# Substitutions in a nanobody directed at the copper chaperone CopZ

A cysteine, set beside a methionine in a loop leading into a helix, marked the site examined on the *Bacteroides* copper chaperone CopZ. The binder was a 116-residue nanobody, numbered sequentially rather than by an antibody scheme. All structures and outcomes were model predictions, not experimental measurements.

Target sequence: MKTKLILSVFAIFFAINTVSAKEIKSLTLKVEDMMCEIHEAKITNMLRFEKGVKEIKTDVPSRIVIIKYDAEKNTPEKLIKSFEKVKCTAVLVPDTTEKKTDK

Starting nanobody: EVQLVESGGGLVQPGRSLTLSCAASGFTFSEYSMGWYRQAPGKQRELVAAIWDYGANYADSVKGRFTISRDNAKNSIYLQMNSLRPEDTALYYCAAVEPWSPILYWGQGTQVTVSS

Here is the predicted structure of the unmutated complex.
Amino acid sequence: MKTKLILSVFAIFFAINTVSAKEIKSLTLKVEDMMCEIHEAKITNMLRFEKGVKEIKTDVPSRIVIIKYDAEKNTPEKLIKSFEKVKCTAVLVPDTTEKKTDK
Amino acid sequence: EVQLVESGGGLVQPGRSLTLSCAASGFTFSEYSMGWYRQAPGKQRELVAAIWDYGANYADSVKGRFTISRDNAKNSIYLQMNSLRPEDTALYYCAAVEPWSPILYWGQGTQVTVSS
Repeated sequence: MKTKLILSVFAIFFAINTVSAKEIKSLTLKVEDMMCEIHEAKITNMLRFEKGVKEIKTDVPSRIVIIKYDAEKNTPEKLIKSFEKVKCTAVLVPDTTEKKTDK
Repeated sequence: EVQLVESGGGLVQPGRSLTLSCAASGFTFSEYSMGWYRQAPGKQRELVAAIWDYGANYADSVKGRFTISRDNAKNSIYLQMNSLRPEDTALYYCAAVEPWSPILYWGQGTQVTVSS
């Protein structure tokens, strides 16, 4: 069946491209210590030097920090621990509410 | 009582430099993070630069032109402003904050005017 052959070739090509592509993940953290723009600046400056960090978004009123990072170069555990460098504690927020609301 | 006193503002031509100073008292200086804010007429106040124990950060609009520094022996922070532009015209405020408090302490401000 030529359709199955075409799918197999596309799947192999897709898998090869997937292996070579960077895996960018998003991590959402609650950082109660981020109480003002000066705290925000301290946190942002620290994160920008962590391996694989690609984008940082912060919101002081909600105390939320969102980090996009290269999963080949860093992990959520390492990123959370890095907040100790600026004397802050970061806590994982389950930002994929679908996982919590699948009931 | 926390007191912050800014100085060094003035009228300068575009492309020139100014150094702002902020003398602090009434708290354990080394424990506080500090920064410079600015407010232009009709605009919201914005953080320009912040400094803490071993780091500093800058607004994108001033990176490469402004440098914040800290002298713990003099209980002071400074803002070196190079390559000044008319868009840098604002009232500049020194600010201080404890690591675990949302309350910012403010100085009275020093005016910087960049005009031909």

Each mutant was made from, and compared with, the best design at that stage, termed the parent sequence.

## p.Ser33Asp + p.Trp100His

Ser33 in CDR1 and Trp100 in CDR3 had no assignable contacts, because the starting nanobody could not be placed reliably on CopZ. Predicted affinity increased following the substitutions, and the mutant became the parent sequence. Binder Asp33 formed a salt bridge with target Lys42, while His100 only grazed target Met35. Charge pairing probably anchored the complex, although removing the bulky tryptophan may also have helped.

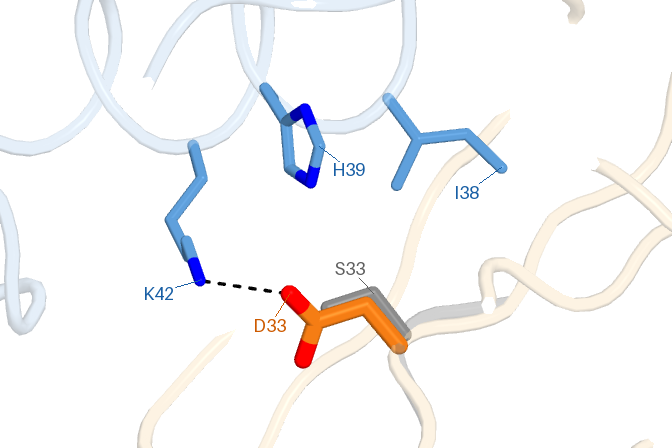
The p.Ser33Asp substitution, with the old side chain gray, the new one orange, and target Ile38, His39 and Lys42 blue. In every panel, a dashed line is a polar contact in that particular model; a bond that most other predictions lack is treated as absent in the text.

## p.Asn57Gln + p.Pro102Ile

Asn57 in CDR2 lay against target Ala41 and Asn45, hydrogen-bonding to Thr44, Arg48 and the Ala41 backbone; Pro102 in CDR3 rested on target Met35. The mutant was predicted to bind about as well and was not retained. Gln57 exchanged the backbone bond for one to target Asn45, and Ile102 still met the methionine, suggesting equivalent interactions.

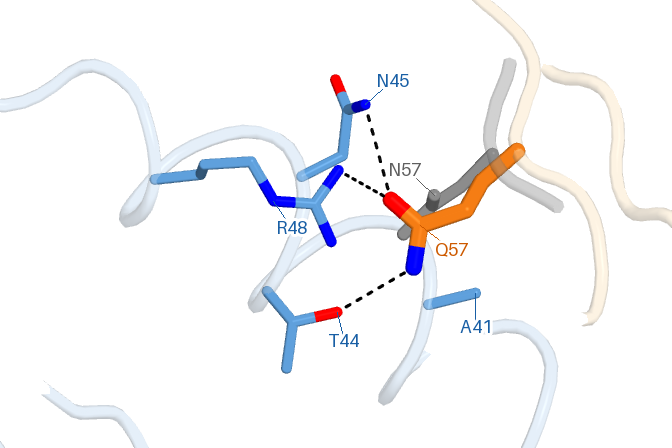
The p.Asn57Gln substitution beside target Ala41, Thr44, Asn45 and Arg48.

## p.Glu98Leu + p.His100Arg

In CDR3, Glu98 had no stable partner and His100 brushed target Met35. The mutant was expected to bind far more avidly and became the parent sequence. The Leu98 backbone hydrogen-bonded to target His39, while Arg100 formed a salt bridge with the target's Asp33 and a hydrogen bond to its Lys87 backbone. These bonds, or the removal of an unpaired charge, could have explained the gain.

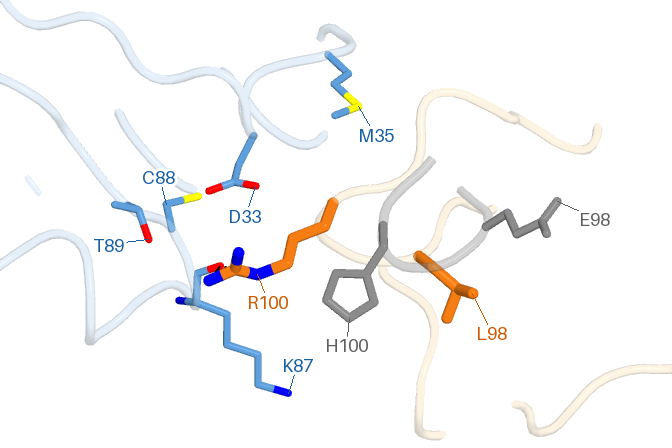
The p.Glu98Leu + p.His100Arg pair with target Asp33, Met35 and Lys87.

## p.Tyr54Val + p.Pro99Thr

Tyr54 in CDR2 hydrogen-bonded to the backbone of target Lys85, and Pro99 in CDR3 leaned on target Lys87. The substitutions moved predicted binding essentially nowhere, and the parent sequence stood. Val54 made no lasting contact, whereas Thr99 kept the packing and added hydrogen bonds to target His39 and Lys42. Either both changes were minor or they offset each other.

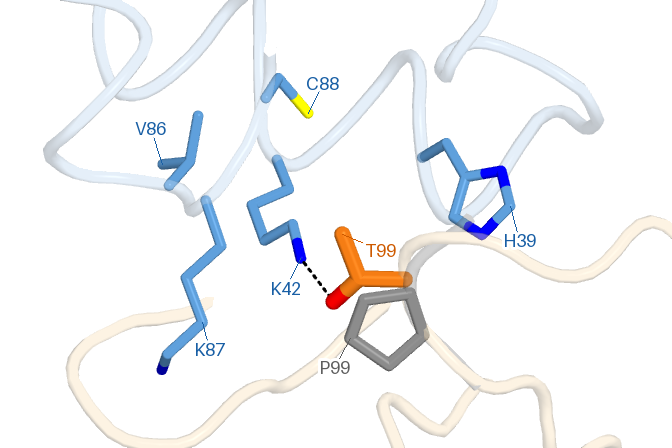
The p.Pro99Thr substitution near target His39, Lys42 and Lys87.

## p.Tyr54Arg + p.Asn57Gly

This pair replaced Tyr54, bonded to target Lys85, and Asn57, which engaged the target helix from Ala41 to Arg48. The computed effect on binding was roughly neutral, and neither substitution was kept. Both new residues lacked steady contacts, implying that the original interactions contributed little in this parent sequence.

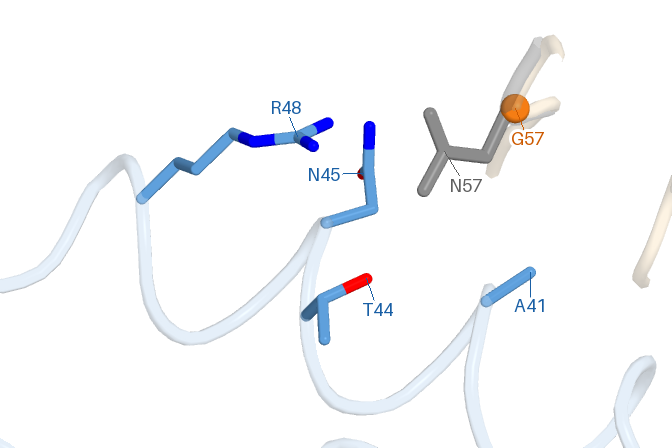
The p.Asn57Gly substitution opposite target Ala41, Thr44, Asn45 and Arg48.

## p.Asp33Thr + p.Arg100Met

Binder Asp33 and Arg100 formed salt bridges with target Lys42 and Asp33, respectively. Predicted affinity fell sharply relative to the parent sequence. The mutant had no dependable binding geometry, plausibly because neutral side chains could sustain neither bridge, though the two losses could not be weighed separately.

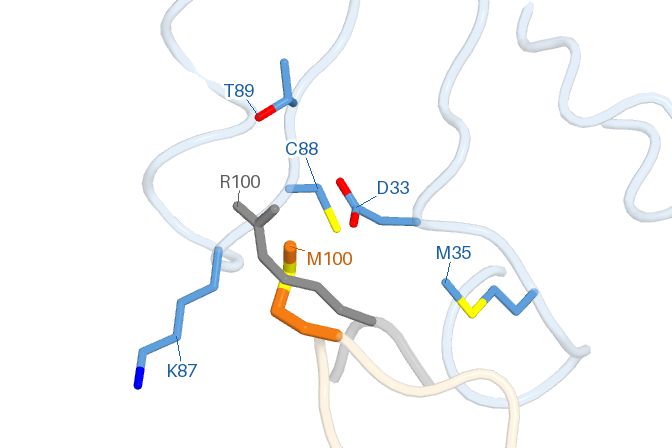
The p.Arg100Met substitution with target Asp33, Met35 and Lys87.

## p.Asp33Ile + p.Tyr54Phe

Binder Asp33 paired with target Lys42, and Tyr54 bonded to the target's Lys85 backbone. The substitutions made the modelled binding far worse. Ile33 lay against target Ile38 and Lys42 without a salt bridge, and Phe54 had no steady partner. Binder Ala50 and Leu104 lost packing, although Pro99 gained a backbone bond to target His39. Because position 54 had tolerated larger changes, the missing carboxylate was the likelier cause.

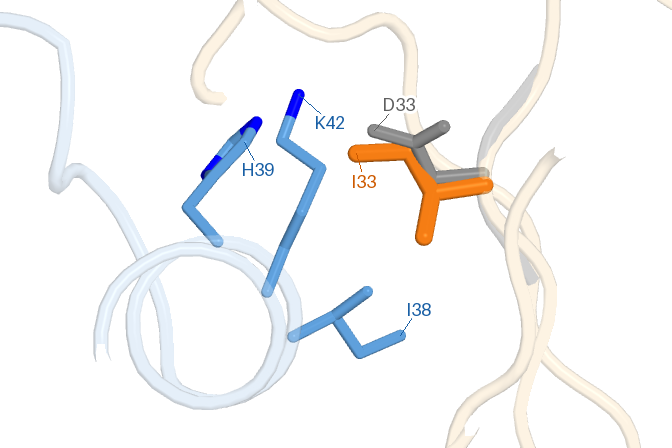
The p.Asp33Ile substitution beside target Ile38, His39 and Lys42.

## p.Trp52Ser + p.Arg100Gly + p.Pro102Ser

Trp52 in CDR2 covered target Ala41, Lys42 and Asn45; Arg100 engaged target Asp33 and Lys87; Pro102 touched target Met35. The mutant was expected to bind more avidly and became the parent sequence. Ser52 still met target Lys42 and Ser102 target Met35, while Gly100 scarcely reached target Lys87.

Elsewhere, binder Asp53 gained a salt bridge to target Lys42, and Tyr54 gained packing on that lysine and a backbone bond to target Asn45. Binder Leu47 left target Ile38, and Asn57 lost its bonds to target Ala41 and Thr44. The smaller residue at 52 may have let CDR2 settle around the lysine, but no substitution was tested alone.

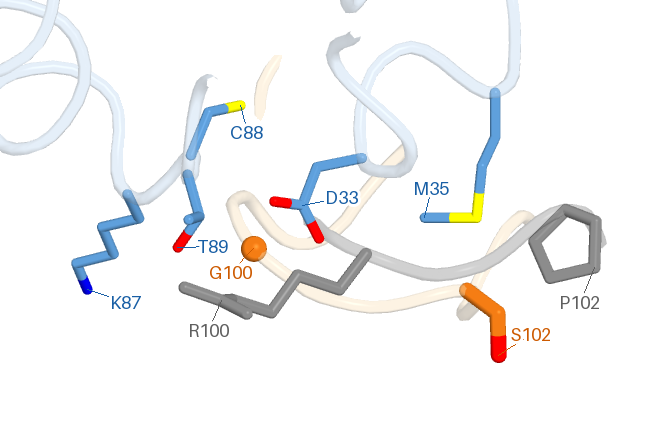
The p.Arg100Gly + p.Pro102Ser pair with target Asp33, Met35 and Lys87.

## p.Asp33Trp + p.Gly55Ser

Binder Asp33 held target Lys42, while Gly55 in CDR2 skimmed target Asn45. The substitutions pushed predicted binding steeply downward. No reliable complex emerged, probably because a bulky, uncharged indole could not replace the salt bridge; reduced loop flexibility at 55 may have contributed.

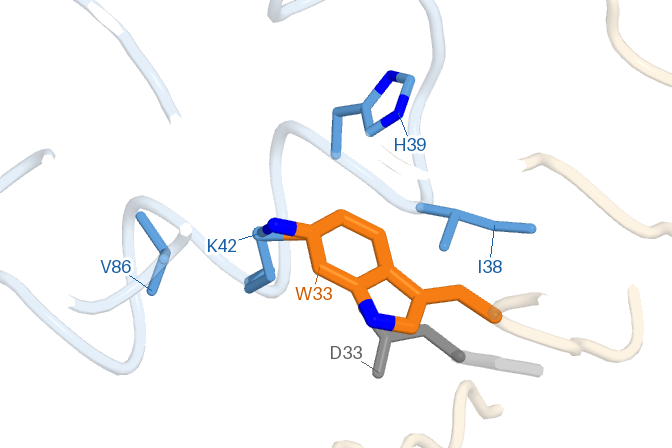
The p.Asp33Trp substitution among target Ile38, His39, Lys42 and Val86.

## p.Tyr54Ile + p.Ala56Thr

Tyr54 now nestled among target Lys42, Asn45, Met46, Phe49 and Val86, and both it and neighbouring Ala56 made backbone bonds to target Asn45. The predicted effect on binding was negative. Ile54 no longer reached target Phe49 or Val86 and lacked the backbone bond, which Thr56 preserved; binder Ala50 also left target Ile38. The shorter, branched isoleucine presumably covered the hydrophobic patch less fully.

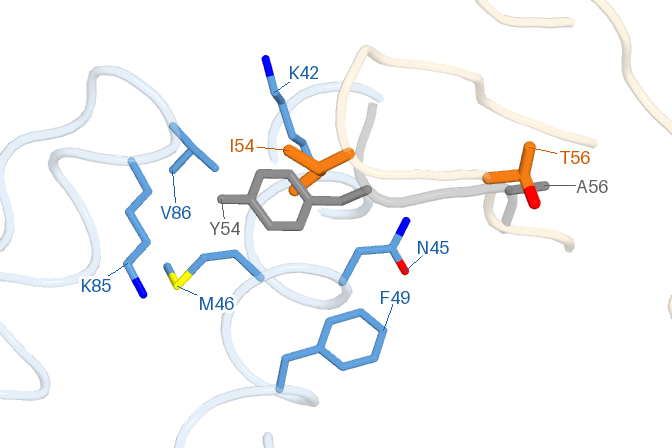
The p.Tyr54Ile + p.Ala56Thr pair facing target Asn45, Met46, Phe49 and Val86.

## p.Asp53Ser + p.Tyr54Gly + p.Asn57Asp

Within CDR2, Asp53 paired with target Lys42, Tyr54 occupied the hydrophobic patch, and Asn57 contacted target Ala41 and Asn45. Computed affinity decreased greatly. The nanobody could not be positioned with confidence, consistent with removing a salt bridge and an aromatic anchor together.

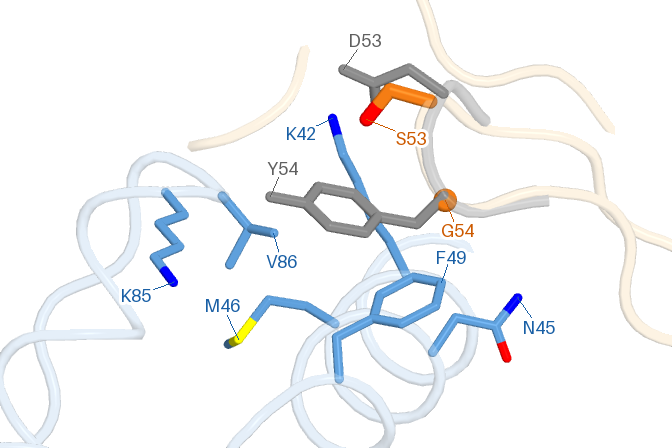
The p.Asp53Ser + p.Tyr54Gly pair, overlaid on the parent pose, with target Lys42, Met46 and Phe49.

## p.Val97Asn + p.Pro99Trp

In CDR3, Val97 rested on target Ile38 and Pro99 on target Lys87. The mutant was predicted to bind far worse. Asn97 hydrogen-bonded to target His39, Trp99 spread across target His39, Lys42 and Val86 to Cys88, and binder Leu104 reached target Cys36. These added contacts did not explain the decline; lost hydrophobic packing at 97 or crowding at 99 might have.

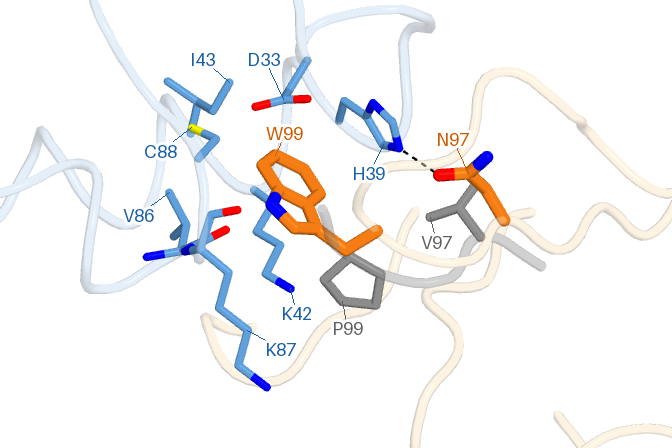
The p.Val97Asn + p.Pro99Trp pair with target His39, Lys42, Val86 and Lys87.

## p.Ala56Ser + p.Gly100Glu

The Ala56 backbone bonded to target Asn45, and Gly100 lightly touched target Lys87. The mutant was expected to bind less avidly than the parent sequence. Ser56 kept the bond, while Glu100 merely brushed target Met35. Binder Leu104 gained target Cys36, and Ala50 lost target Ile38. An unpaired carboxylate near the target's Asp33 may have been unfavorable.

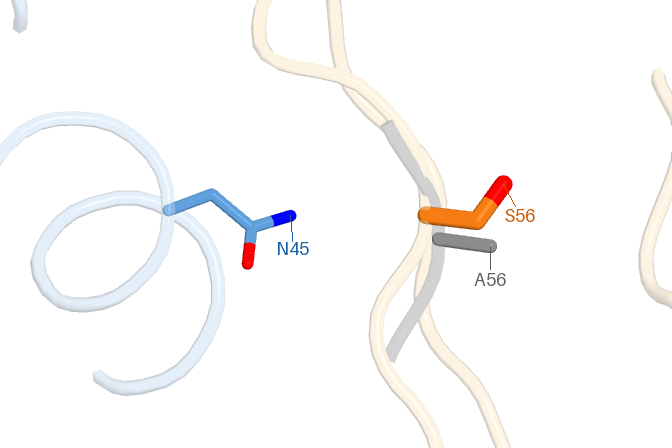
The p.Ala56Ser substitution beside target Asn45.

## p.Tyr54Gly + p.Ala56Thr + p.Gly100Ala

Tyr54 lay against target Met46 and Phe49, Ala56 bonded to target Asn45, and Gly100 grazed target Lys87. The substitutions drove modelled binding sharply downward. No trustworthy pose remained. Since Thr56 had accompanied a milder decline alongside Ile54, complete removal of the side chain at 54 was a plausible cause.

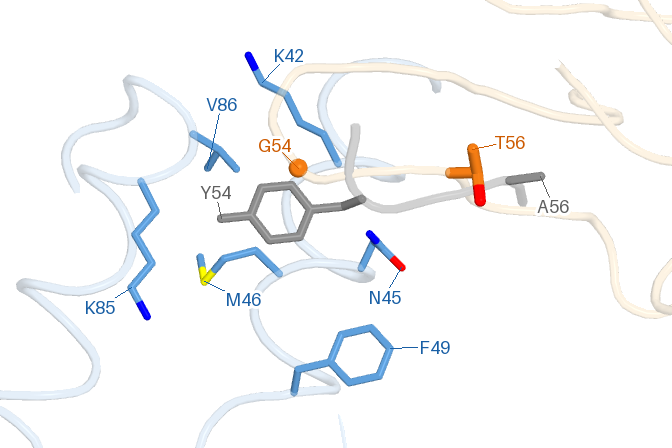
The p.Tyr54Gly + p.Ala56Thr pair near target Asn45, Met46 and Phe49.

## p.Tyr54Gly + p.Gly100Ala

Tyr54 contacted the target's hydrophobic patch extensively, whereas Gly100 hardly met target Lys87. The predicted effect on binding was strongly negative. Placement was again uncertain, showing that the previous loss had not required Thr56. The missing ring seemed the likeliest explanation, although Ala100 could also have constrained CDR3.

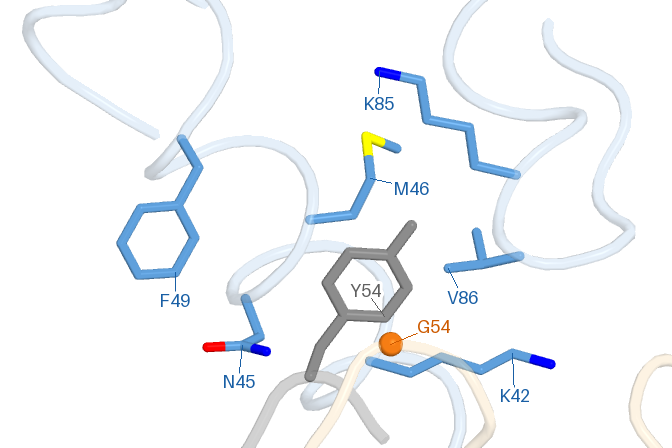
The p.Tyr54Gly substitution opposite target Lys42, Met46, Phe49 and Val86.

## p.Ser52Asp + p.Asp53Glu + p.Pro99Trp

Binder Ser52 and Asp53 both engaged target Lys42, and Pro99 touched target Lys87. Predicted affinity dropped steeply. Asp52 added a hydrogen bond to target Asn45, Glu53 preserved the salt bridge, and Trp99 made broad contacts extending to target Ile43. However, binder Tyr54 and Ala56 lost their backbone bonds to target Asn45, and Ala50 left target Ile38, suggesting that the larger side chains displaced CDR2.

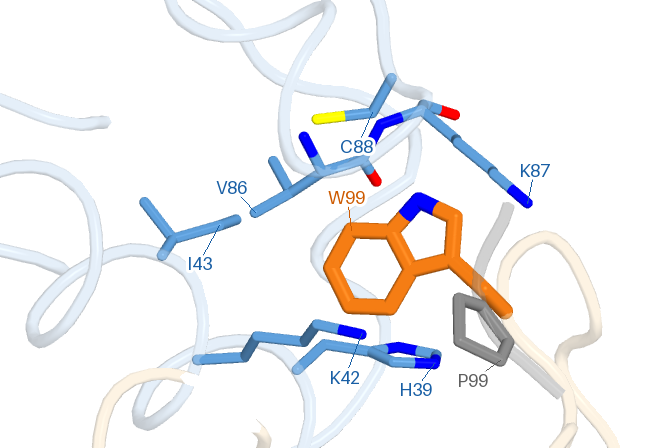
The p.Pro99Trp substitution among target His39, Lys42, Ile43, Val86 and Lys87.

## p.Met34Tyr + p.Ala56Leu

Met34 in CDR1 made glancing contact with target Ile38, and the Ala56 backbone bonded to target Asn45. The substitutions made computed binding far worse. Both contacts persisted, and binder Tyr54, Ser101 and Leu104 gained contacts with target Lys85, His39 and Cys36, respectively. Yet Tyr54 lost its backbone bond and Ala50 its packing on target Ile38, so the added bulk may have shifted the loops unfavorably.

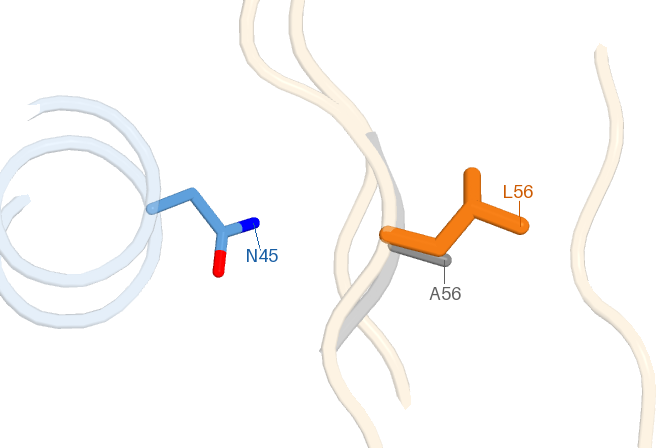
The p.Ala56Leu substitution next to target Asn45.

## p.Tyr54Glu + p.Ala56Tyr

Tyr54 covered the hydrophobic patch and, like Ala56, bonded through its backbone to target Asn45. The mutant was expected to bind far less avidly. It adopted no well-defined pose, perhaps because a carboxylate suited the nonpolar surface poorly and a ring at 56 crowded the loop.

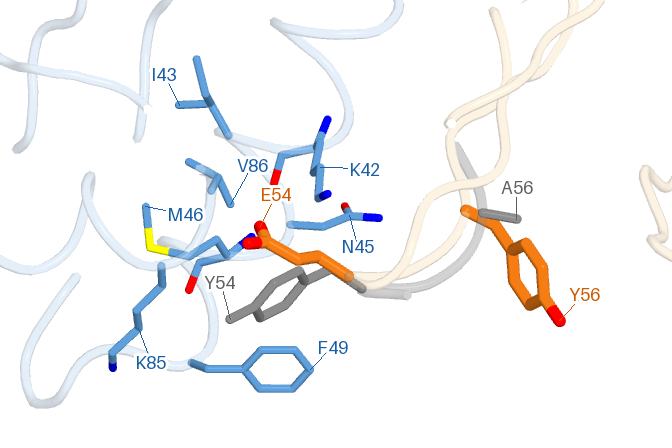
The p.Tyr54Glu + p.Ala56Tyr pair, superimposed on the parent pose, with target Asn45, Met46 and Phe49.

## p.Glu31Asp + p.Asp53Ser + p.Tyr54Gly

Glu31 in CDR1 had no persistent contact, whereas binder Asp53 and Tyr54 both engaged target Lys42. The substitutions pushed predicted binding far downward. The complex could not be modelled reliably, as with the earlier mutant sharing both CDR2 substitutions, which pointed to those rather than the conservative change at 31.

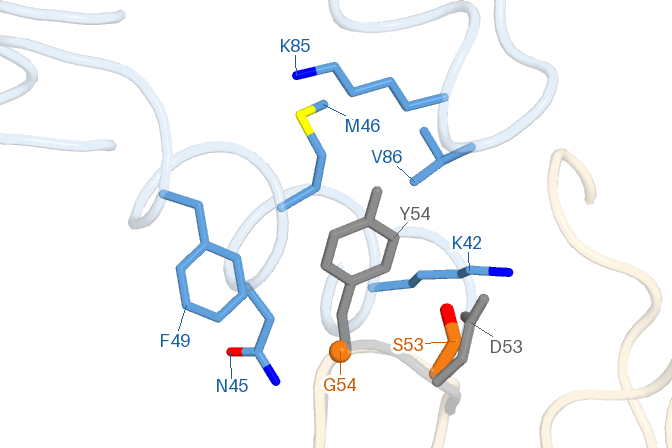
The p.Asp53Ser + p.Tyr54Gly pair, laid onto the parent pose, beside target Lys42, Asn45 and Phe49.

## The best design and the preferences of the site

The best design carried p.Ser33Asp + p.Trp52Ser + p.Glu98Leu + p.Trp100Gly + p.Pro102Ser. It had a confidently modelled interface and was predicted to bind far better than the starting nanobody.

Final sequence: EVQLVESGGGLVQPGRSLTLSCAASGFTFSEYDMGWYRQAPGKQRELVAAISDYGANYADSVKGRFTISRDNAKNSIYLQMNSLRPEDTALYYCAAVLPGSSILYWGQGTQVTVSS

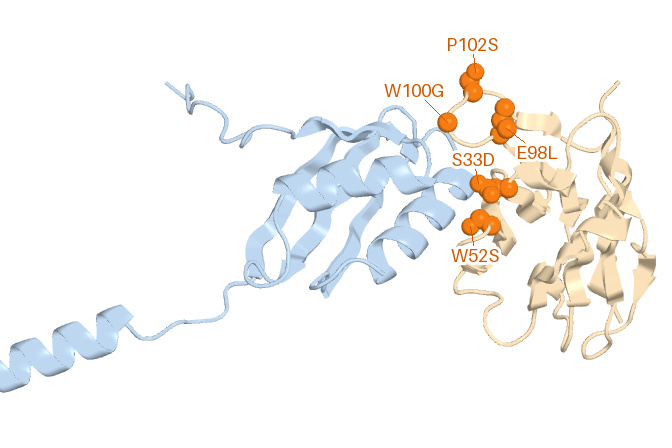
The whole final complex, with CopZ pale blue, the nanobody pale orange, and side chains differing from the start as orange spheres.

Because substitutions always came in groups, preferences at individual positions remained inferences. The predictions favored surrounding target Lys42 with aspartates at binder positions 33 and 53, a small residue at 52, and a tyrosine at 54 reaching target Met46, Phe49 and Val86. That tyrosine appeared important only after the CDR2 contacts had rearranged. Backbone bonds from binder positions 54 and 56 held target Asn45, while binder Ala50, Val97 and framework Tyr37 supplied nonpolar packing around target Ile38. Binder Tyr37 and Leu47 also met target Glu37.

Leucine at binder position 98 accompanied a large predicted gain, positions 57 and 102 tolerated variation, and position 100 did not require a salt bridge. The predictions disfavored mutants that removed the charge at 33, lost the ring at 54 once it was seated, enlarged 56, or placed tryptophan at 99 or glutamate at 100. Overall, they favored charge pairing and a close CDR2 fit over extra contacts gained through bulk.